Side-chain swaps in a nanobody directed at 3-ketoacyl-(acyl-carrier-protein) reductase

The starting design is a 120-residue nanobody modelled against 3-ketoacyl-(acyl-carrier-protein) reductase. Its CDR3 lies among several target loops, while CDR1, CDR2 and part of the framework gather around a neighbouring helix. All structures and effects described here are computed, not measured by experiment.

Target sequence: MDELLSDKVAVITGGSSGIGRTIAKTFAEEGADIVVADVREDAREGGPPTHELISEETDSEATYVDCDVTEPDDLEASVEAAERYGGIDIMVNNAGIFRGEDFLDVSEREYDQLMDVNVKGVFFGAQAAAKRMVANGGGSIINLSSVAGLEGTGEYVTYCTSKGAVRLMTYALADKLGPEGVRVNAIHPGVIETAMTTDDVAIVGTEEGEMYEQMIPSRRFGTPTDVANGALYLASDLADYVTGESLVLDGGLTNTG

Starting design: QVQLQESGGGLVQAGGSLRLSCAASGSISRMSPLGWYRQAPGKQRELVAAINYHGYTYYANSVKGRFTISRDNAANTVYLQMNSLKPEDTAVYYCNVMRVGVNGDYKQYWGQGTQVTVSS

In silico complex, binder last:
């Protein structure tokens, strides 16, 4: 079988953990060399750093770059690091944070913190990648939004705002960059079961989780691999005519009934 | 700030029927199920039935075939039709909204409860 990303170079923000780590590994298994751009080198879920895992388990090359996506200079440096593998072909703007809130009590500082990561980081990550891609005749930019960018909830208004902004930013960038051979698409994950644990109440393994799964058409939560496979499609030449698209990976949760 | 108001509880003979209503107000995501829990004296609160905006339902095994949950989206109201009631259905019934975060965490919001008593 031919590898879908042979000779491609990908930069993945938030690539040390969770969905980003799984995207990085999936792309490397398909022949891409990887720049892992993250504020931390070690995986939150444990195991070796993502770039070391890739070097040990695939024929691909990988490196880690310390990157705070709220700092445009760090995003530029992450894209520059891809030059060691021949220059960026794929940008995955995956870094993001989630916070529940009471809208009436949201401070300006809390708003700015979330927007800086989820919107500013995507905007300038896309900009850094696009400058190189335009100069080199094309590429693929993939922005991680959410089903919260499609349907709002009052429980996390700032988060929904940020993911809606990523969605429309994606459409505007696709229009701007399409003539330059750069495709720009968004992924909208639903509820994704990760290996990481938190102090919050987790739904997996409870009767509430069983109930919620029955309300998803596919009758299960998504996995990081489900998201990574969607990203792989969008990054590959199989998606050559796909730009300005919102790929919804939610098991049918939002659009059916 | 979700607000939940239950009604329709009361006393009924075994084999009888009741319909519970819950009016929900405030901001509720279309992805957040509305439902019913119950708590009998000396027991833990247990899930009875739930329904989402699109009409997908869940029922506890103890009530399948006897209880029907439905939703009026325009009125933002959920109903629990309880048929063939048994004395073991005696409990305080609570309306519930469950918010599931995209990270897989959840929180629950509760009404005040309404008493259902089934006499033999």
């Amino acid at each position: 079988m031919d590898e879908l990303l042979s000779d491609k170079v990908a930069v993945i923000t938030g690539g040390s953990s969770g969905i980003g780590r799984t995207i990085a590994k999936t792309f490397a298994e398909e022949g891409a060399d990887i720049v892992v751009a993250d504020v931390r080198e070690d995986a939150r879920e444990g195991g070796p750093p993502t770039h070391e895992l890739i070097s040990e388990e695939t024929d691909s090359e990988a490196t880690y770059v310390d990157c705070d996506v709220t700092e445009p200079d760090d995003l530029e440096a992450s894209v520059e690091a891809a030059e060691r593998y021949g220059g960026i072909d794929i940008m995955v703007n995956n870094a993001g944070i989630f916070r529940g809130e009471d809208f009436l009590d949201v401070s300006e500082r809390e708003y700015d913190q979330l927007m800086d990561v989820n919107v500013k980081g995507v905007f300038f990550g896309a900009q850094a990648a696009a400058k190189r891609m335009v100069a080199n005749g094309g590429g693929s930019i993939i922005n991680l939004s959410s089903v919260a960018g499609l349907e709002g909830t009052g429980e996390y208004v700032t988060y929904c705002t940020s993911k809606g902004a990523v969605r429309l930013m994606t459409y505007a960038l696709a229009d701007k960059l399409g003539p330059e051979g750069v495709r720009v698409n968004a992924i909208h994950p639903g509820v994704i079961e990760t290996a990481m644990t938190t102090d919050d109440v987790a739904i997996v393994g409870t009767e509430e989780g069983e109930m919620y799964e029955q309300m998803i058409p596919s009758r299960r939560f998504g996995t990081p691999t489900d998201v990574a496979n969607g990203a792989l499609y969008l990054a590959s030449d199989l998606a050559d005519y796909v730009t300005g698209e919102s790929l919804v990976l939610d098991g049918g949760l939002t659009n059916t009934g | 700030q979700v607000q939940l108001q239950e009604s329709g509880g009361g006393l009924v003979q075994a084999g009888g029927s009741l319909r519970l209503s819950c009016a929900a107000s405030g901001s509720i995501s279309r992805m957040s199920p509305l439902g019913w829990y119950r708590q009998a004296p000396g027991k833990q609160r247990e899930l009875v039935a739930a329904i989402n905006y699109h009409g997908y339902t869940y029922y506890a095994n103890s009530v399948k075939g006897r209880f029907t949950i439905s939703r009026d989206n325009a009125a933002n109201t959920v109903y629990l039709q309880m048929n063939s009631l048994k004395p073991e259905d005696t409990a305080v019934y609570y309306c519930n909204v469950m918010r599931v975060g995209v990270n897989g965490d959840y929180k629950q919001y509760w009404g005040q409860g309404t008493q259902v008593t089934v006499s033999s």

Numbering is sequential along each chain and follows no antibody scheme. Binder Pro33 and Met98 rest on the helix bearing target Met211 and Tyr212. Binder Arg99 forms a salt bridge with target Glu155, and binder Gly104 and Tyr106 make backbone hydrogen bonds with target Ile203 and Val201. Each mutant is built from and compared with the best design so far, called the reference.

Predicted binding strength for p.Tyr56Ser + p.Asn103Asp is far lower than for the starting design, which remains the reference. There, binder Tyr56 lies against target Met215, Pro217 and Gly257 and hydrogen-bonds to Thr256, while binder Asn103 touches target Phe98. Losing the ring may be costly, but the mutant cannot be placed reliably enough to tell.

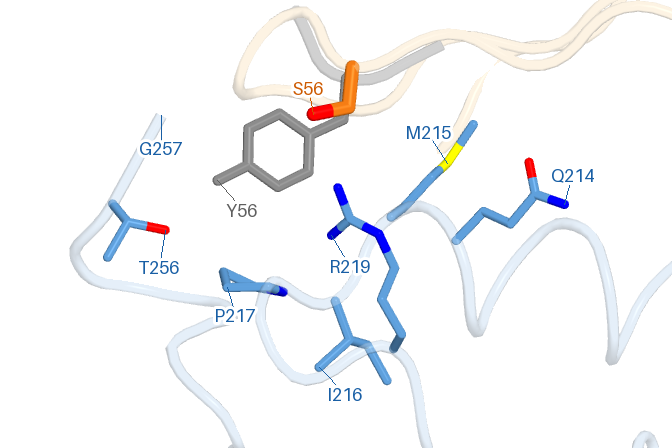
The p.Tyr56Ser swap, overlaid on the earlier design's pose near target Met215, Pro217 and Thr256, with the old side chain gray, the new one orange and target residues blue. These views use one predicted model apiece and draw its polar contacts as dashes; some don't hold up in repeat predictions, and the text doesn't count them.

With p.Pro33Val + p.Val102Phe, the modelled hold on the target is about the same, and neither swap is kept. Binder Val33 retains proline's contacts, and Phe102 extends beyond target Phe98 and Tyr159 to Val147, Ala148 and Tyr156. Losses elsewhere, including the backbone hydrogen bond from binder Met31 to target Tyr212, may offset that gain.

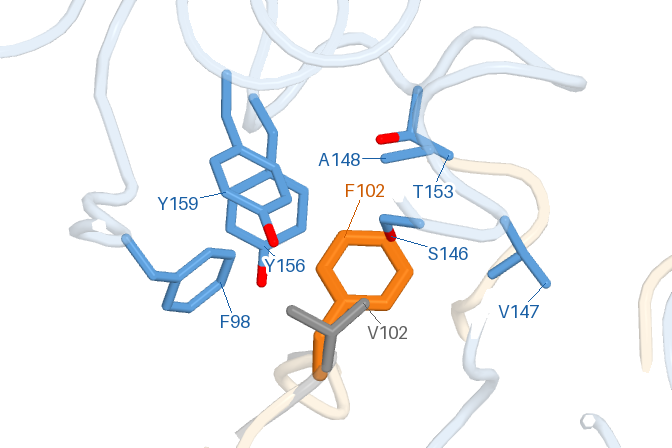
The p.Val102Phe swap among target Phe98, Val147, Tyr156 and Tyr159.

For p.Arg30Phe + p.Val102Phe, the interface is predicted to bind better, and this mutant becomes the reference. Binder Arg30 only grazes target Glu151, whereas Phe30 settles against Glu151, Leu253 and Thr254. Binder Phe102 again reaches its wider, largely aromatic patch. Both rings plausibly bury nonpolar surface, although neither is tested alone.

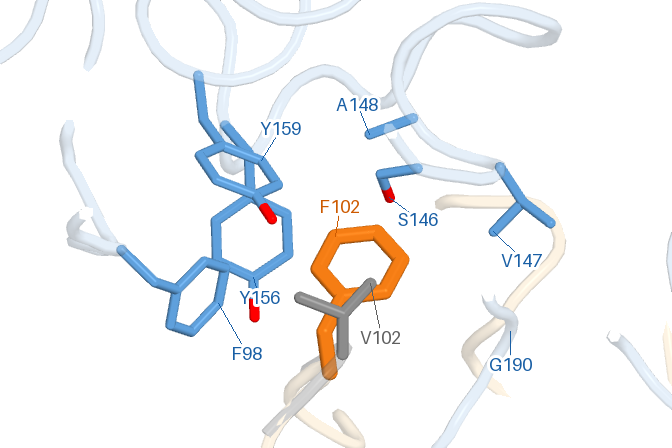
The p.Val102Phe swap beside target Phe98, Ala148, Tyr156 and Tyr159.

Owing to p.Ala50Val + p.Asp105Lys, the computed interaction is undermined, so the reference stands. Binder Lys105 turns a like-charge approach to target Asp200 into a salt bridge, and binder Val50 adds contact with target Met215. However, hydrogen bonds to target Thr198, Val201 and Glu208 disappear, which may outweigh the improved charge pairing.

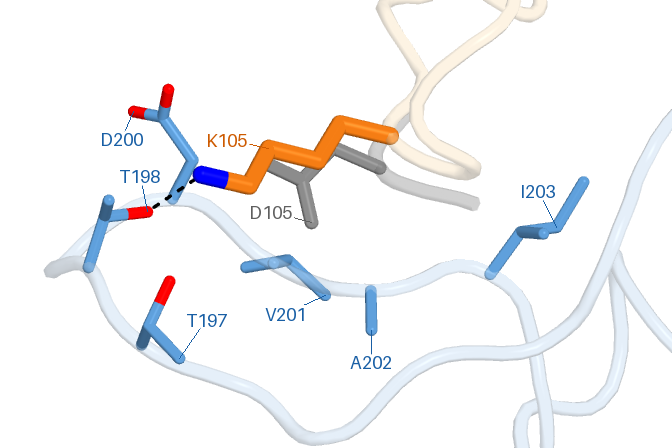
The p.Asp105Lys swap near target Thr198, Asp200 and Val201.

The p.Ser27His + p.Asn52Glu mutant is expected to bind far less strongly and is discarded. In the reference, binder Ser27 skims target Gly154 and Glu155, and binder Asn52 rests on target Met215. A carboxylate may suit that nonpolar neighbour poorly, but no dependable structure shows the new contacts.

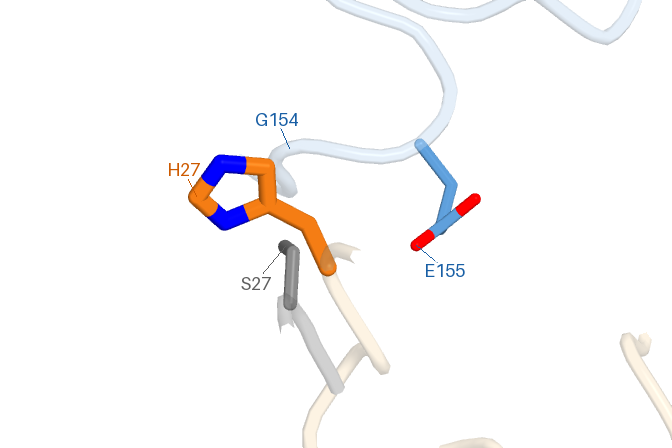
The p.Ser27His swap beside target Gly154 and Glu155.

Modelled binding strength for p.His54Tyr + p.Gly104Ala is far higher than for the reference, and both swaps are carried forward. Binder His54 hydrogen-bonds to the backbone of target Thr256; the longer tyrosine instead bonds to target Glu151 and lies against Leu253 and Thr254. Binder Ala104 keeps the backbone bond to target Ile203 and sets its methyl group against Glu193. Either swap could contribute, as could new CDR1 contacts with target Gly152, Gly154 and Glu155.

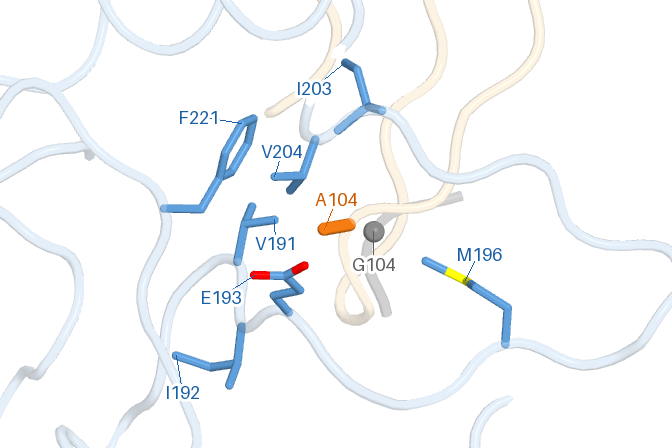
The p.Gly104Ala swap near target Glu193 and Ile203.

After p.Tyr56Arg + p.Phe102Pro, the predicted hold is neither appreciably tighter nor looser, leaving the reference unchanged. Binder Arg56 keeps the bond to target Thr256 and adds hydrogen bonds to the backbones of Met215, Gly252 and Leu253. Binder Pro102 retains contact with target Phe98 and a backbone bond to Ile192, but gives up the rest of the ring's patch. Gain and loss may cancel.

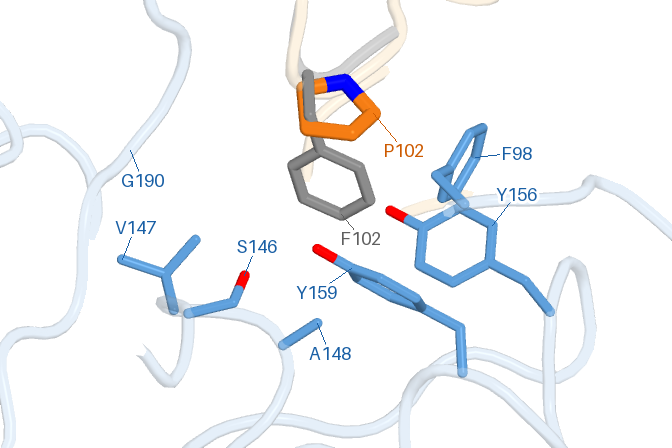
The p.Phe102Pro swap among target Phe98, Val147, Tyr156 and Tyr159.

For p.Ile28Tyr + p.Met31Phe, the modelled interface binds far worse, and the pair is dropped. Binder position 28 stays peripheral, while Phe31 gains contacts with target Val147, Val191 and Leu253. Binder Val100 and Tyr54 lose their contacts with those last two residues, respectively, suggesting that the new ring displaces its neighbours. The contacts do not fully explain so large a decline.

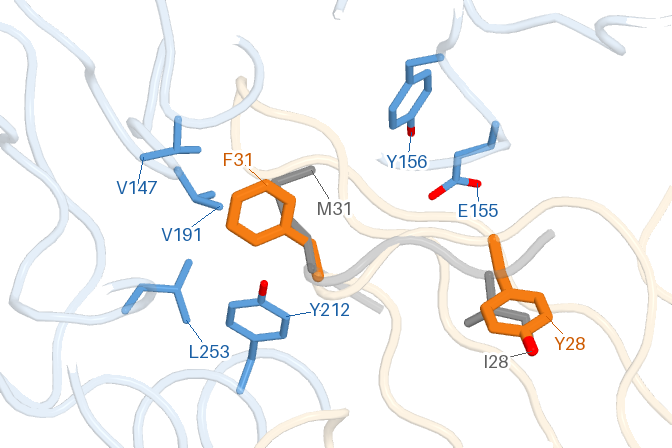
The p.Ile28Tyr + p.Met31Phe swaps near target Val147, Glu155, Val191 and Leu253.

Through p.Phe30His + p.Asp105His, the predicted interaction is severely undermined, and the reference is retained. Binder Phe30 ordinarily covers target Val147, Glu151 to Thr153 and Thr254, while binder Asp105 meets target Met196 and Asp200. A smaller, more polar ring may serve position 30 poorly, but the mutant's placement is too uncertain to assign a cause.

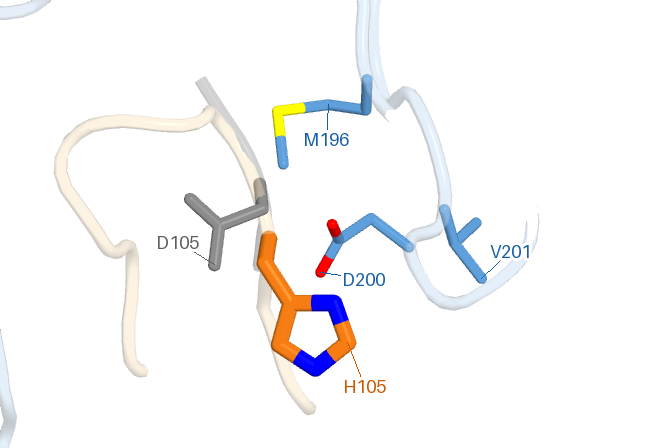
The p.Asp105His swap beside target Met196, Asp200 and Val201.

The p.Met98Leu + p.Asp105Ser mutant is expected to bind more strongly and becomes the reference. Binder Leu98 stays against target Glu208 but leaves Met211. Binder Ser105 still touches target Met196 and Asp200, now without a like charge, and binder Asn103 gains a hydrogen bond to that aspartate. Relief of repulsion is a plausible explanation, though leucine's share cannot be separated.

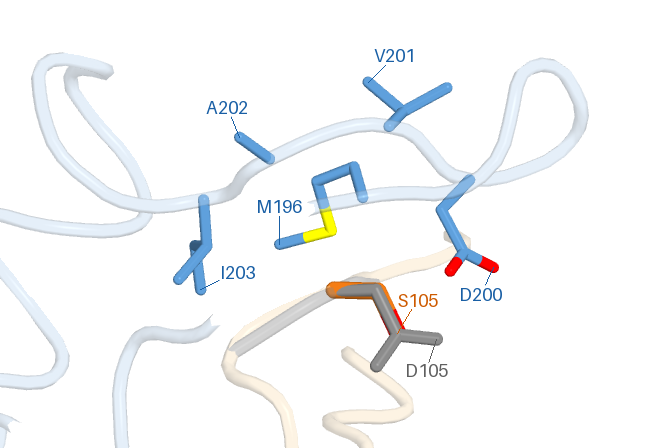
The p.Asp105Ser swap beside target Met196 and Asp200.

Computed binding strength for p.Met31Leu + p.Asn103Asp seems level with the reference, which stays in place. Binder Leu31 reaches target Val191, and binder Asp103 gains backbone hydrogen bonds with target Thr194 and Ala195. In a possible trade-off, the bond to target Asp200 gives way to a like-charge approach, and binder Tyr37 loses its bond to target Glu208.

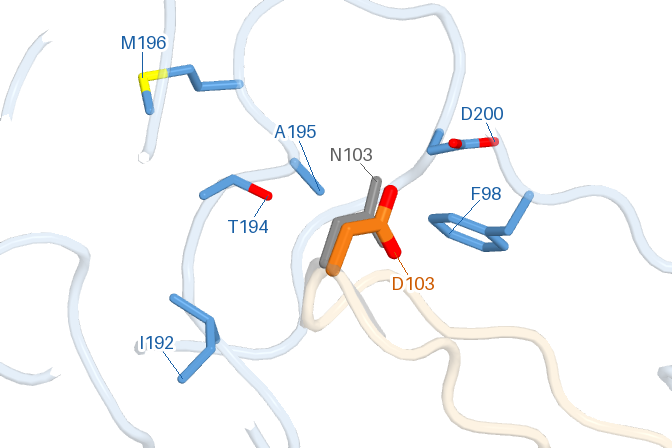
The p.Asn103Asp swap near target Phe98, Thr194, Ala195 and Asp200.

With p.Ser32Arg + p.Gly101Ile, the predicted hold is far looser, and neither swap is adopted. Binder Ser32 and Gly101 only brush target Glu155 and Val191, respectively. There may be little room for bulkier residues, although the mutant yields no trustworthy arrangement to confirm this.

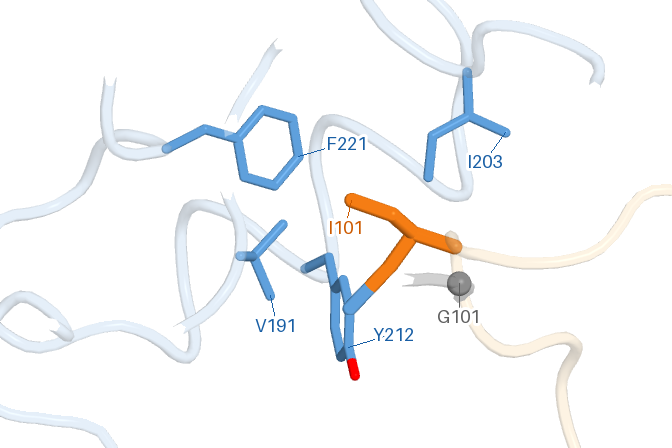
The p.Gly101Ile swap among target Val191, Ile203, Tyr212 and Phe221.

For p.Ser29Ala + p.Ala104Arg, the interface is computed to bind far worse, so the reference holds. Binder Ser29 has a backbone hydrogen bond to target Glu155, and binder Ala104 sits against target Glu193. Arginine might crowd the backbone pairing with target Ile203 despite the nearby negative charge, but the new contacts are unresolved.

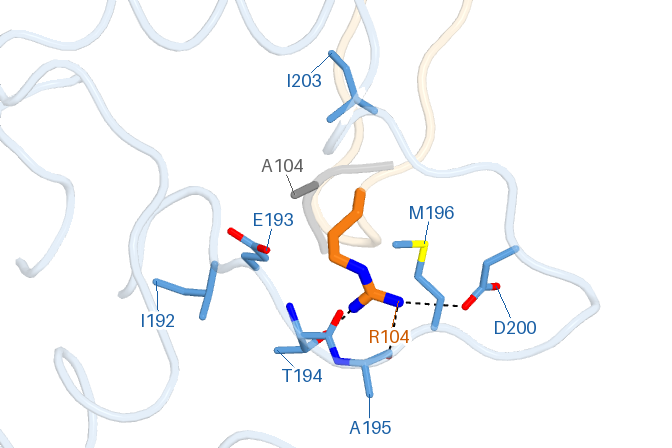
The p.Ala104Arg swap near target Glu193, Asp200 and Ile203.

Owing to p.Ile51Glu + p.Thr57Ile, the modelled interaction is greatly weakened, and the mutant is set aside. Both original residues have only marginal contact with target Met215, and no reliable complex emerges, so contacts do not explain the result. Position 51 commonly faces a nanobody's core, where a charge could disturb CDR2.

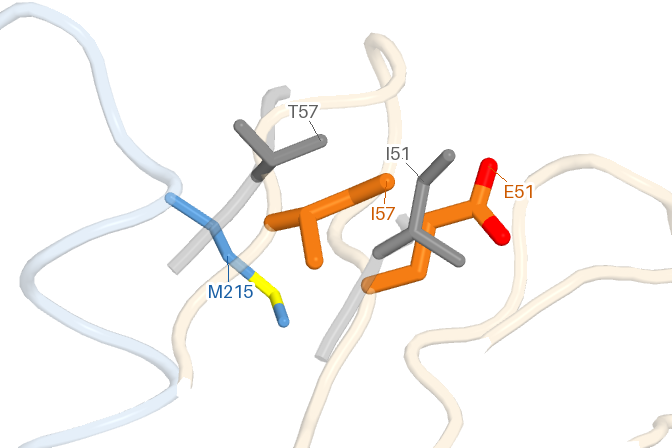
The p.Ile51Glu + p.Thr57Ile swaps near target Met215.

The p.Pro33Lys + p.Tyr54Pro mutant is predicted to bind far less strongly and is not kept. Binder Lys33 adds target Met211 to proline's contacts with Tyr212 and Met215, but brings charge to a largely nonpolar surface. Binder Pro54 touches only target Gly257, forfeiting tyrosine's bond to Glu151. Either change could be responsible, and binder Ser29 and Tyr37 also lose hydrogen bonds.

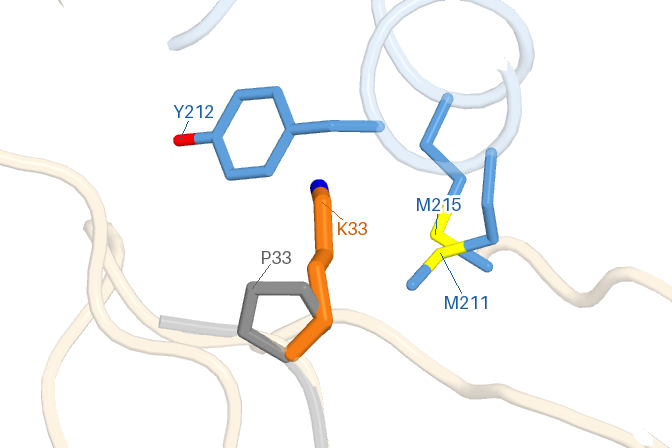
The p.Pro33Lys swap beside target Met211, Tyr212 and Met215.

Predicted binding strength for p.Ser27Tyr + p.Tyr106Thr is lower than for the reference, which is retained. Binder Tyr27 keeps contact with target Gly154 but not Glu155. Binder Thr106 preserves the backbone bond to target Val201 yet no longer reaches Ala202, Thr206 or Glu208. Reduced coverage at either site may account for the decline.

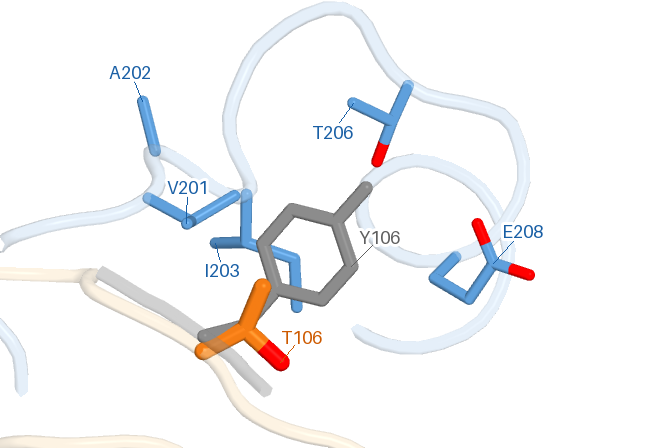
The p.Tyr106Thr swap near target Val201, Ile203, Thr206 and Glu208.

The best design overall carries p.Arg30Phe + p.His54Tyr + p.Met98Leu + p.Val102Phe + p.Gly104Ala + p.Asp105Ser. It is predicted to bind far better than the starting design, and its interface is modelled with confidence.

Final design: QVQLQESGGGLVQAGGSLRLSCAASGSISFMSPLGWYRQAPGKQRELVAAINYYGYTYYANSVKGRFTISRDNAANTVYLQMNSLKPEDTAVYYCNVLRVGFNASYKQYWGQGTQVTVSS

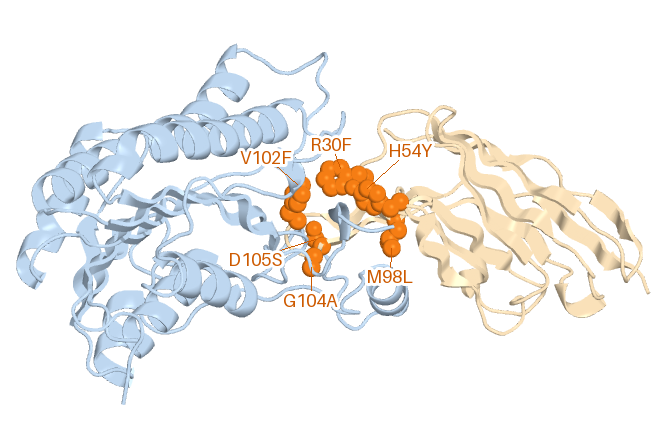
The whole final complex, with the target pale blue, the binder pale orange and side chains that differ from the start as orange spheres.

Because the swaps come in pairs, preferences at single positions remain inferences. The predictions favor aromatic binder residues across the interface: Phe30 and Tyr54 around target Glu151 and Thr254, Phe102 beside target Phe98 and Tyr159, and Tyr106 along the target stretch from Val201 to Glu208. Binder position 56 appears to need a large hydrogen-bonding side chain, and arginine there paired with proline at 102 is about as good as the two rings. Where CDR3 pairs with the target backbone, the predictions favor small, neutral binder residues, Ala104 and Ser105, the latter alongside Leu98. They disfavor designs that add bulk at binder positions 32 and 101, strip the ring from 106, or place charge at 33 or 52 against the target's methionine-bearing helix.